User: The target is the damage-inducible protein DinB from Roseobacteraceae.

Target sequence: MITPAYCVTMARYNTWQNRQIARAMDKLDEAALTQDRGAFFGSILATANHLLWGDRTWMARFGVGEAPGGRPRDGATLTPTHAVWYSERYRMDGQIEIWAERQSSVDLTGNLTWYSPAAGREMSKPVGLCVAHMFNHQTHHRGQIHAMLTAAGVDPGDTDLFLMPDPS

Starting binder: MEELIKRLIKLTKILHGIIGEFIEYLRNVLKNIGKVNEQTFKDMEVYLKVIKEYADDIIKTYKEIQ

Here is the predicted structure of the unmutated complex.
């Protein structure tokens, strides 16, 4: 379904996009970042927190770091401020990139097994589906953040994957 | 051995990045020295935590060479 090259590309895209979003968020004060704008999680910061929560959850299932626990809704308050969010986002982005560079074709076959507290049972799904979901989940919520930033009068920058700068 | 050296390079580049951002953060704190408060220091601690975590990862990777 997916390849090691896909993982590396999408991990780099995640970092690139999160940096742009962070620079855009720098242009708003905390009141504007926490303002309820009618999004599913309400605000820019709450949506950014949920996205970070989701990445930590998936990365722990892939064997990297520790799960944050709680429900998806609890993720909306994962960090208390923009500055804390960015520092923790920065750490997660690096972990995703290192993880992606270590994946082989064999690592991306077979099933991923994890315990789901929500389901009260063990879950087993194809690794490739889970990885694709993590990256799709990122893009979904970045789309919500992009909409709120542009409504707030801030340009979040280019999103086209083919515009991503080459690696240094 | 080659893969471990490549990982050290990557981790060190990531650490270099956050150190650079912390320097810019500190310059901005200095420019706004009259607005420094308790939250300013809490934010500094978060940067320092991330710096430490990547330094620790570098050390762990170095130990795998042994």
């Amino acid at each position: 379904m997916i390849t090691p090259a896909y993982c590396v590309t999408m991990a780099r895209y995640n970092t690139w996009q999160n940096r742009q979003i962070a620079r855009a968020m720098d242009k708003l004060d905390e009141a504007a970042l926490t303002q309820d704008r009618g999004a599913f999680f309400g605000s820019i910061l709450a949506t950014a927190n949920h996205l970070l929560w989701g990445d930590r959850t998936w990365m722990a299932r892939f064997g990297v770091g520790e799960a944050p626990g709680g429900r998806p809704r609890d993720g909306a308050t994962l960090t208390p401020t923009h500055a804390v969010w960015y520092s923790e986002r920065y750490r997660m982005d690096g972990q995703i990139e290192i993880w992606a560079e270590r994946q082989s074709s064999v690592d991306l076959t077979g099933n991923l097994t994890w315990y789901s507290p929500a389901a009260g049972r063990e879950m087993s799904k194809p690794v490739g589906l889970c990885v694709a979901h993590m990256f799709n989940h990122q893009t979904h919520h970045r789309g919500q953040i992009h909409a709120m930033l542009t409504a707030a009068g801030v340009d979040p920058g280019d999103t086209d994957l083919f515009l991503m700068p080459d690696p240094s | 051995m080659e893969e471990l050296i490549k990982r050290l390079i990557k981790l060190t580049k990531i650490l270099h990045g956050i150190i650079g951002e912390f320097i810019e953060y500190l310059r901005n704190v200095l420019k706004n020295i009259g607005k420094v408060n308790e939250q300013t220091f809490k934010d500094m601690e978060v940067y320092l935590k991330v710096i430490k975590e990547y330094a620790d990862d570098i050390i762990k990777t170095y130990k795998e060479i042994q």

Reply: All structures and binding effects discussed here are computed predictions, not laboratory measurements.

User: Binder K10 lies against target I98 and forms salt bridges with E97 and E101, while binder K13 hydrogen-bonds to the backbone of target S168. What do K10R and K13N do together?

Reply: This mutant scores far below the starting design, which remains the baseline. No reliable binding arrangement emerges. Arginine may fit the acidic patch less well, or asparagine may be too short to reach the target backbone, but the two effects cannot be separated.

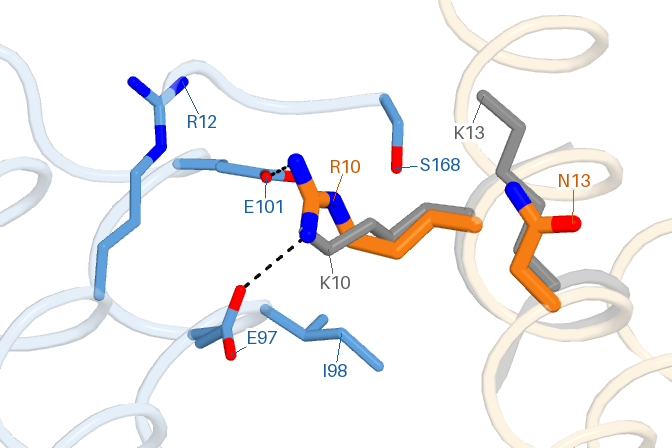
K10R and K13N near target E97, I98, E101 and S168, with old side chains gray, new ones orange and target residues blue. These views use one predicted model apiece and draw its polar contacts as dashes; the discussion ignores those that don't recur across predictions.

User: What about I14L? Binder I14 touches target Y90 and I98, and its backbone hydrogen-bonds to Y90.

Reply: Predicted binding is greatly improved, and this mutant becomes the baseline. L14 keeps the Y90 interactions and meets target G94 in place of I98. Binder V46 gains contact with target E88, while binder Y54 loses a hydrogen bond to the backbone of target R91. Leucine branches farther from the backbone and suits helices well, so it may settle better over the small glycine.

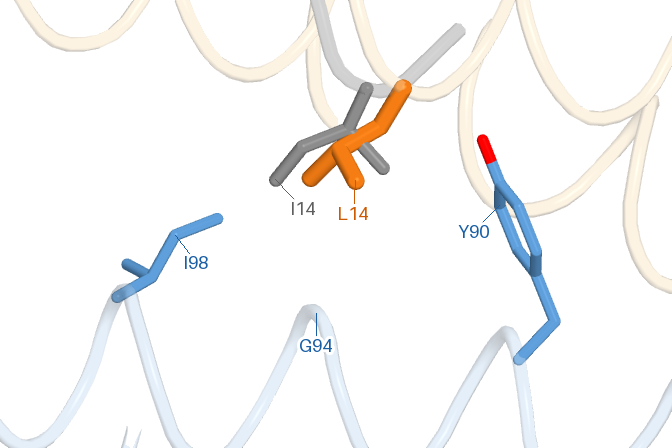
I14L beside target Y90, G94 and I98.

User: On the binder's second helix, E53 forms a salt bridge with target R91. How does E53W fare?

Reply: The calculation strongly disfavors it, so E53 stays. Tryptophan rests against R91, but that contact apparently cannot replace the pairing of opposite charges.

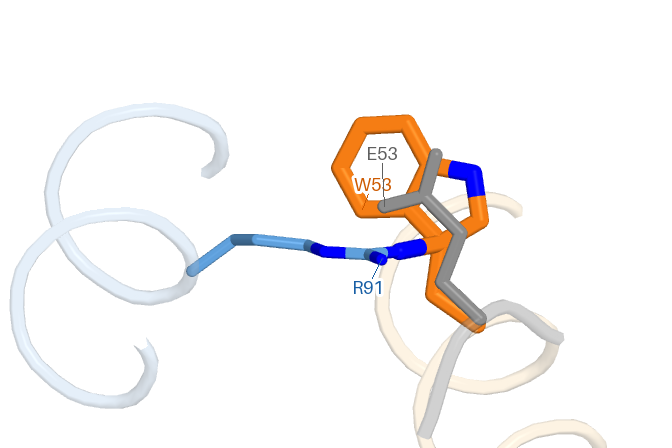
E53W next to target R91.

User: Binder Y47 contacts target S87, and binder V50 contacts S87 and R91. What happens with Y47N plus V50S?

Reply: Predicted binding is reduced, and neither is kept. N47 has no consistent partner, and S50 only grazes S87. Binder Q39 and D43 also lose interactions with target T81, as does binder V46 with target E88. The smaller, polar side chains probably leave this helix poorly packed, though either substitution could be responsible.

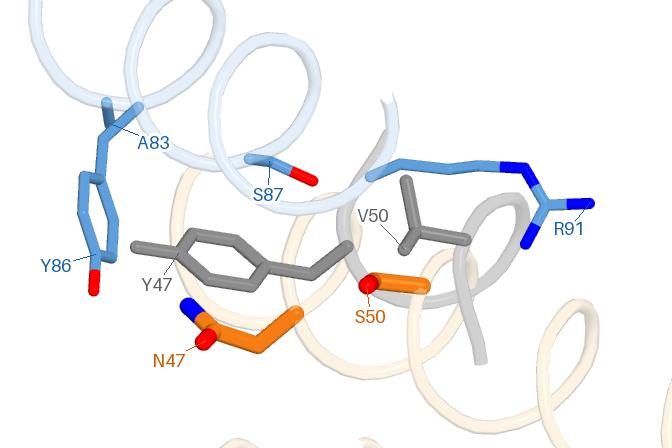
Y47N and V50S with target A83, Y86, S87 and R91.

User: Binder L14 and I18 both meet target Y90 through packing and backbone hydrogen bonds, and L14 also touches target G94. What about L14E with I18T?

Reply: The pair scores far below the baseline and is dropped. The binder cannot be placed with confidence, so new contacts are unknown. Charge and polarity may spoil the hydrophobic surface that covers Y90, but neither substitution can be blamed individually.

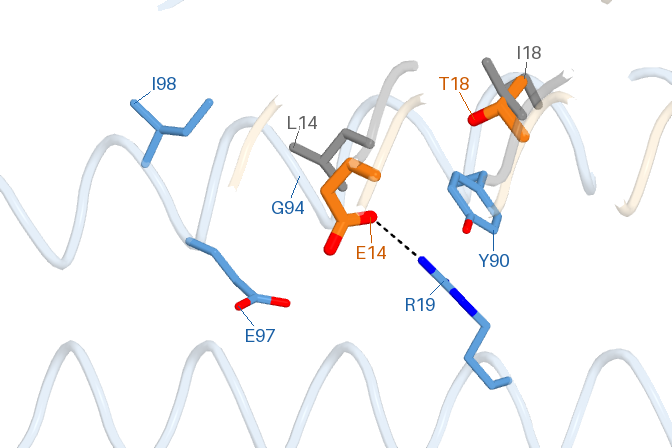
L14E and I18T near target Y90, G94, E97 and I98.

User: Binder R7 sits against target R102, another positive residue. Does R7K change anything?

Reply: Predicted binding is essentially unchanged, and the baseline keeps R7. Lysine gives up the packing but still holds a positive charge near R102, so the electrostatics are probably similar.

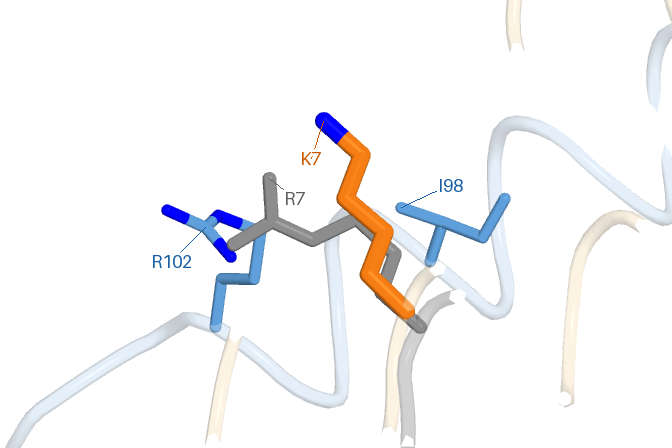
R7K near target I98 and R102.

User: How about I18F with E24Y? Binder I18 has its packing and backbone hydrogen bond with target Y90, while binder E24 has no stable contact.

Reply: This mutant is favored by the calculation, and both substitutions enter the baseline. F18 retains the Y90 interactions and also reaches target S87, whereas Y24 merely brushes target R23 and D26. Binder E21, D43 and Y47 gain packing against target Y90, T81 and A83, respectively, though binder L14 no longer packs against Y90. The larger ring at 18 plausibly fills the interface better, but its contribution is not isolated.

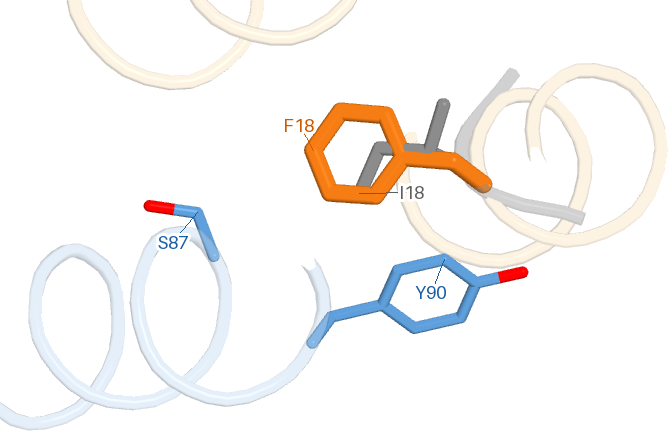
I18F beside target S87 and Y90.

User: Binder D43 hydrogen-bonds to target T81 and lies against T81, A83 and V84. What does D43N do?

Reply: It scores about level with the baseline, so D43 remains. Asparagine keeps the hydrogen bond and the A83 contact, while binder V46 and Y47 lose some packing. This suggests that a compact polar group is enough here, with or without a charge.

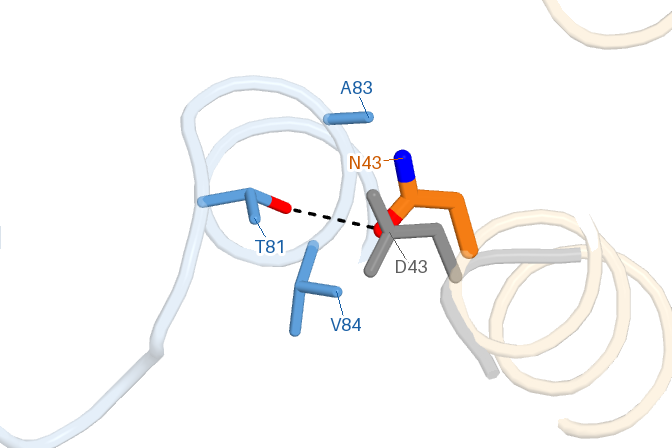
D43N with target T81, A83 and V84.

User: Binder V46 rests on target V84 and E88. What is the result of V46S?

Reply: The mutant scores above the baseline and replaces it. Serine still touches V84, leaves E88 and hydrogen-bonds to target S87, while binder D43 loses its V84 contact. A smaller side chain may sit more comfortably here, although this comparison cannot separate size from hydrogen bonding.

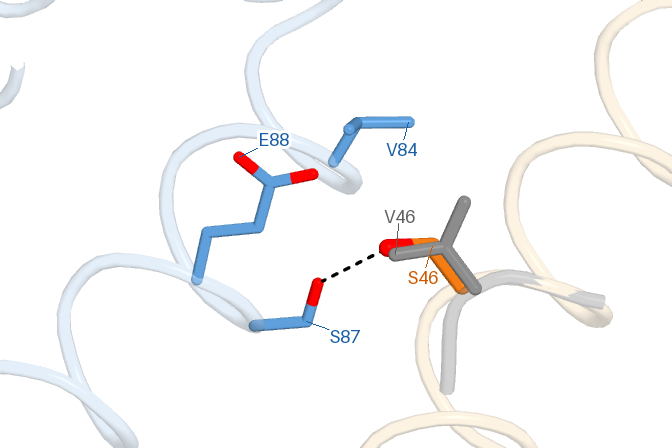
V46S among target V84, S87 and E88.

User: Binder D43 now contacts target T81 and A83, still with its hydrogen bond to T81. What about D43Y?

Reply: Predicted binding is sharply reduced, and the baseline stands. Tyrosine touches target T81, A83 and V84, but the hydrogen bond disappears, as does the contact between binder Q39 and T81. Since asparagine is tolerated, the likely cause is the added bulk or the missing hydrogen bond, rather than the lost charge.

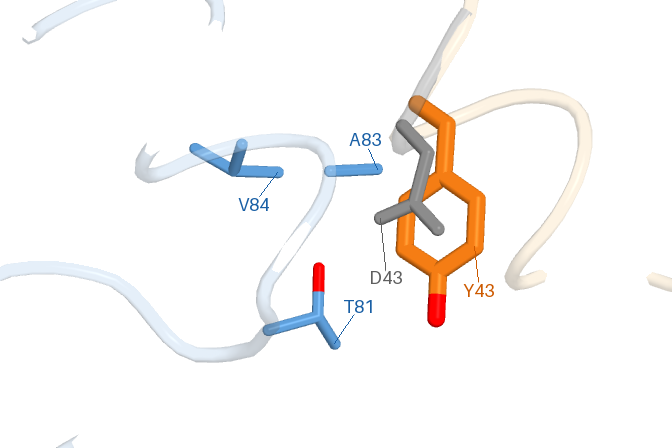
D43Y with target T81, A83 and V84.

User: Binder Y24 only skims target R23 and D26. How does Y24F compare?

Reply: The calculation has no real preference, so Y24 is retained. F24 makes glancing contact with D26, and binder R7 now leans on target R102. The tyrosine hydroxyl seems to add little at this edge of the interface.

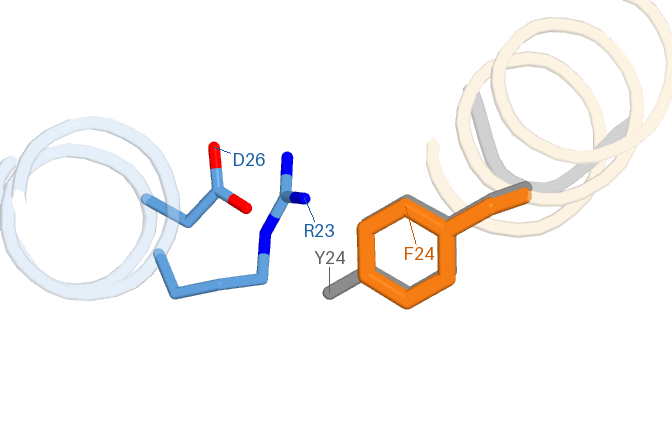
Y24F near target R23 and D26.

User: Binder F18 lies against target S87 and Y90, with a backbone hydrogen bond to Y90. What happens with F18R?

Reply: It is heavily disfavored, and F18 stays. The prediction offers no dependable bound structure. A flexible, charged side chain is probably a poor replacement for hydrophobic packing on Y90, and nearby target R91 might repel it.

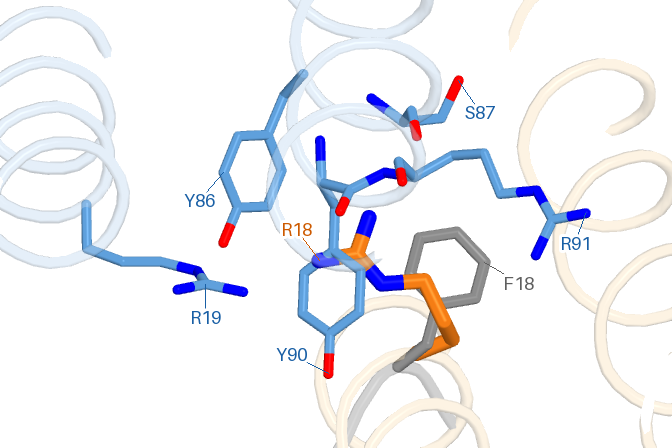
F18R laid onto the baseline's pose, with target R19, Y86, S87, Y90 and R91.

User: What about Y24R with Y54F? Binder Y24 lightly touches target R23 and D26, and binder Y54 sits against target Y90 and R91.

Reply: Predicted binding is about the same, and neither is carried forward. R24 contacts R23 despite their like charges, and F54 keeps the tyrosine's partners. Binder E53 gains packing with target R91, while binder D43 loses packing with target T81. The ring at 54 may matter more than its hydroxyl, though the substitutions could offset each other.

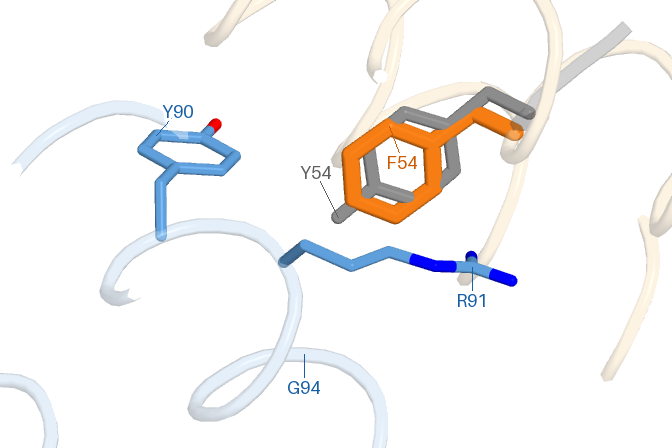
Y54F beside target Y90, R91 and G94.

User: Binder Y47 covers target A83 and S87. How does Y47R do?

Reply: It scores below the baseline, which keeps Y47. Arginine touches A83 and hydrogen-bonds to its backbone but leaves S87. Binder E21, Y25 and D43 also lose packing with target Y90, A83 and T81, respectively, although binder R7 gains it with target R102. The aromatic ring probably supports the surrounding fit in a way the new hydrogen bond cannot.

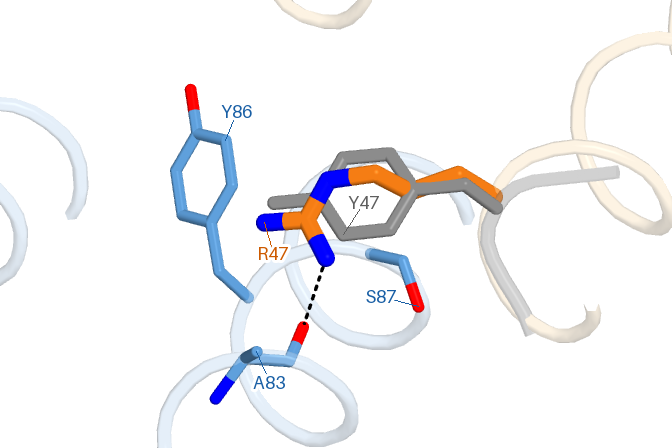
Y47R with target A83, Y86 and S87.

User: Binder R7 still places its charge close to target R102. What does R7Y do?

Reply: Predicted binding hardly moves, so R7 stays. Tyrosine lies against target I98 and R102, and binder K10 adds packing with target E101. These contacts do not explain why removing the like charge brings no gain.

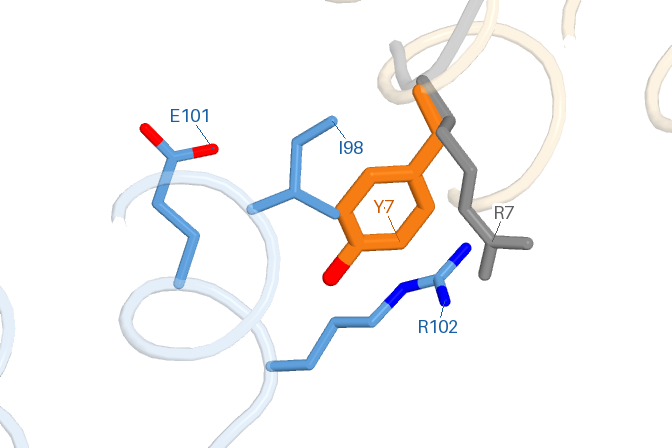
R7Y near target I98, E101 and R102.

User: Binder Y24 grazes target R23 and D26, while binder S46 touches target V84 and hydrogen-bonds to S87. What about Y24K with S46A?

Reply: The mutant is neither favored nor disfavored, and the baseline holds. K24 has no lasting contact, and A46 keeps V84 without the hydrogen bond. Unless the substitutions compensate for each other, serine's advantage over valine probably comes from its smaller size.

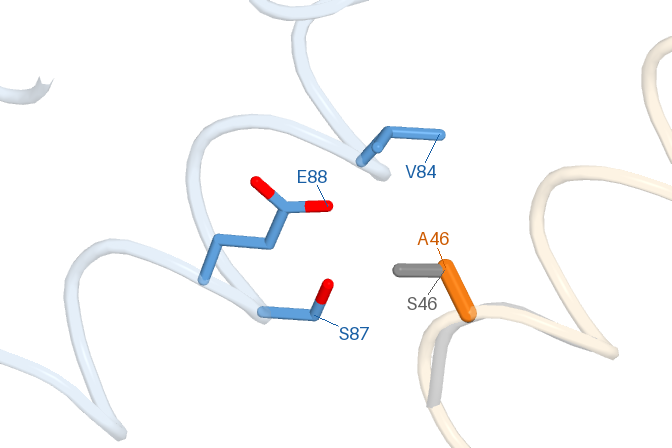
S46A among target V84, S87 and E88.

User: Which design is best overall?

Reply: The baseline carrying I14L, I18F, E24Y and V46S scores far above the starting design, and its interface is predicted with confidence.

Its sequence is: MEELIKRLIKLTKLLHGFIGEFIYYLRNVLKNIGKVNEQTFKDMESYLKVIKEYADDIIKTYKEIQ

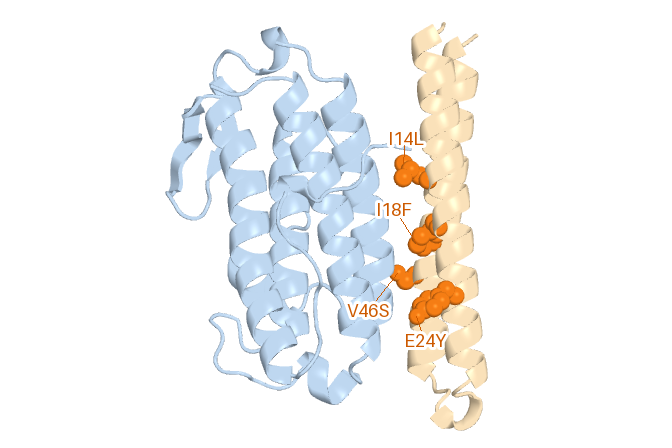
The whole final complex, with the target pale blue, the binder pale orange and side chains that differ from the start as orange spheres.

User: What does this target want from a binder?

Reply: The predictions favor hydrophobic packing along the target helix that runs through S87, Y90, G94 and I98. On the binder's first helix, that means leucine at 14 and probably phenylalanine at 18. On the second, they favor tyrosine at 47, with valine at 50 and an aromatic ring at 54 retained, a small residue at 46, and a compact hydrogen-bonding residue at 43 facing target T81.

Around this core, the modelled interface pairs opposite charges: binder E53 and D57 with target R91, binder K10 with target E97 and E101, and binder E21 with target R23. Only E53 among these is tested alone. Binder positions 7 and 24 appear tolerant of varied side chains.

The calculations argue against charge at 18 and probably 14, bulk at 43, arginine at 47, small polar residues at 47 and 50 together, the K10R and K13N pair, and trading the salt bridge at 53 for aromatic packing.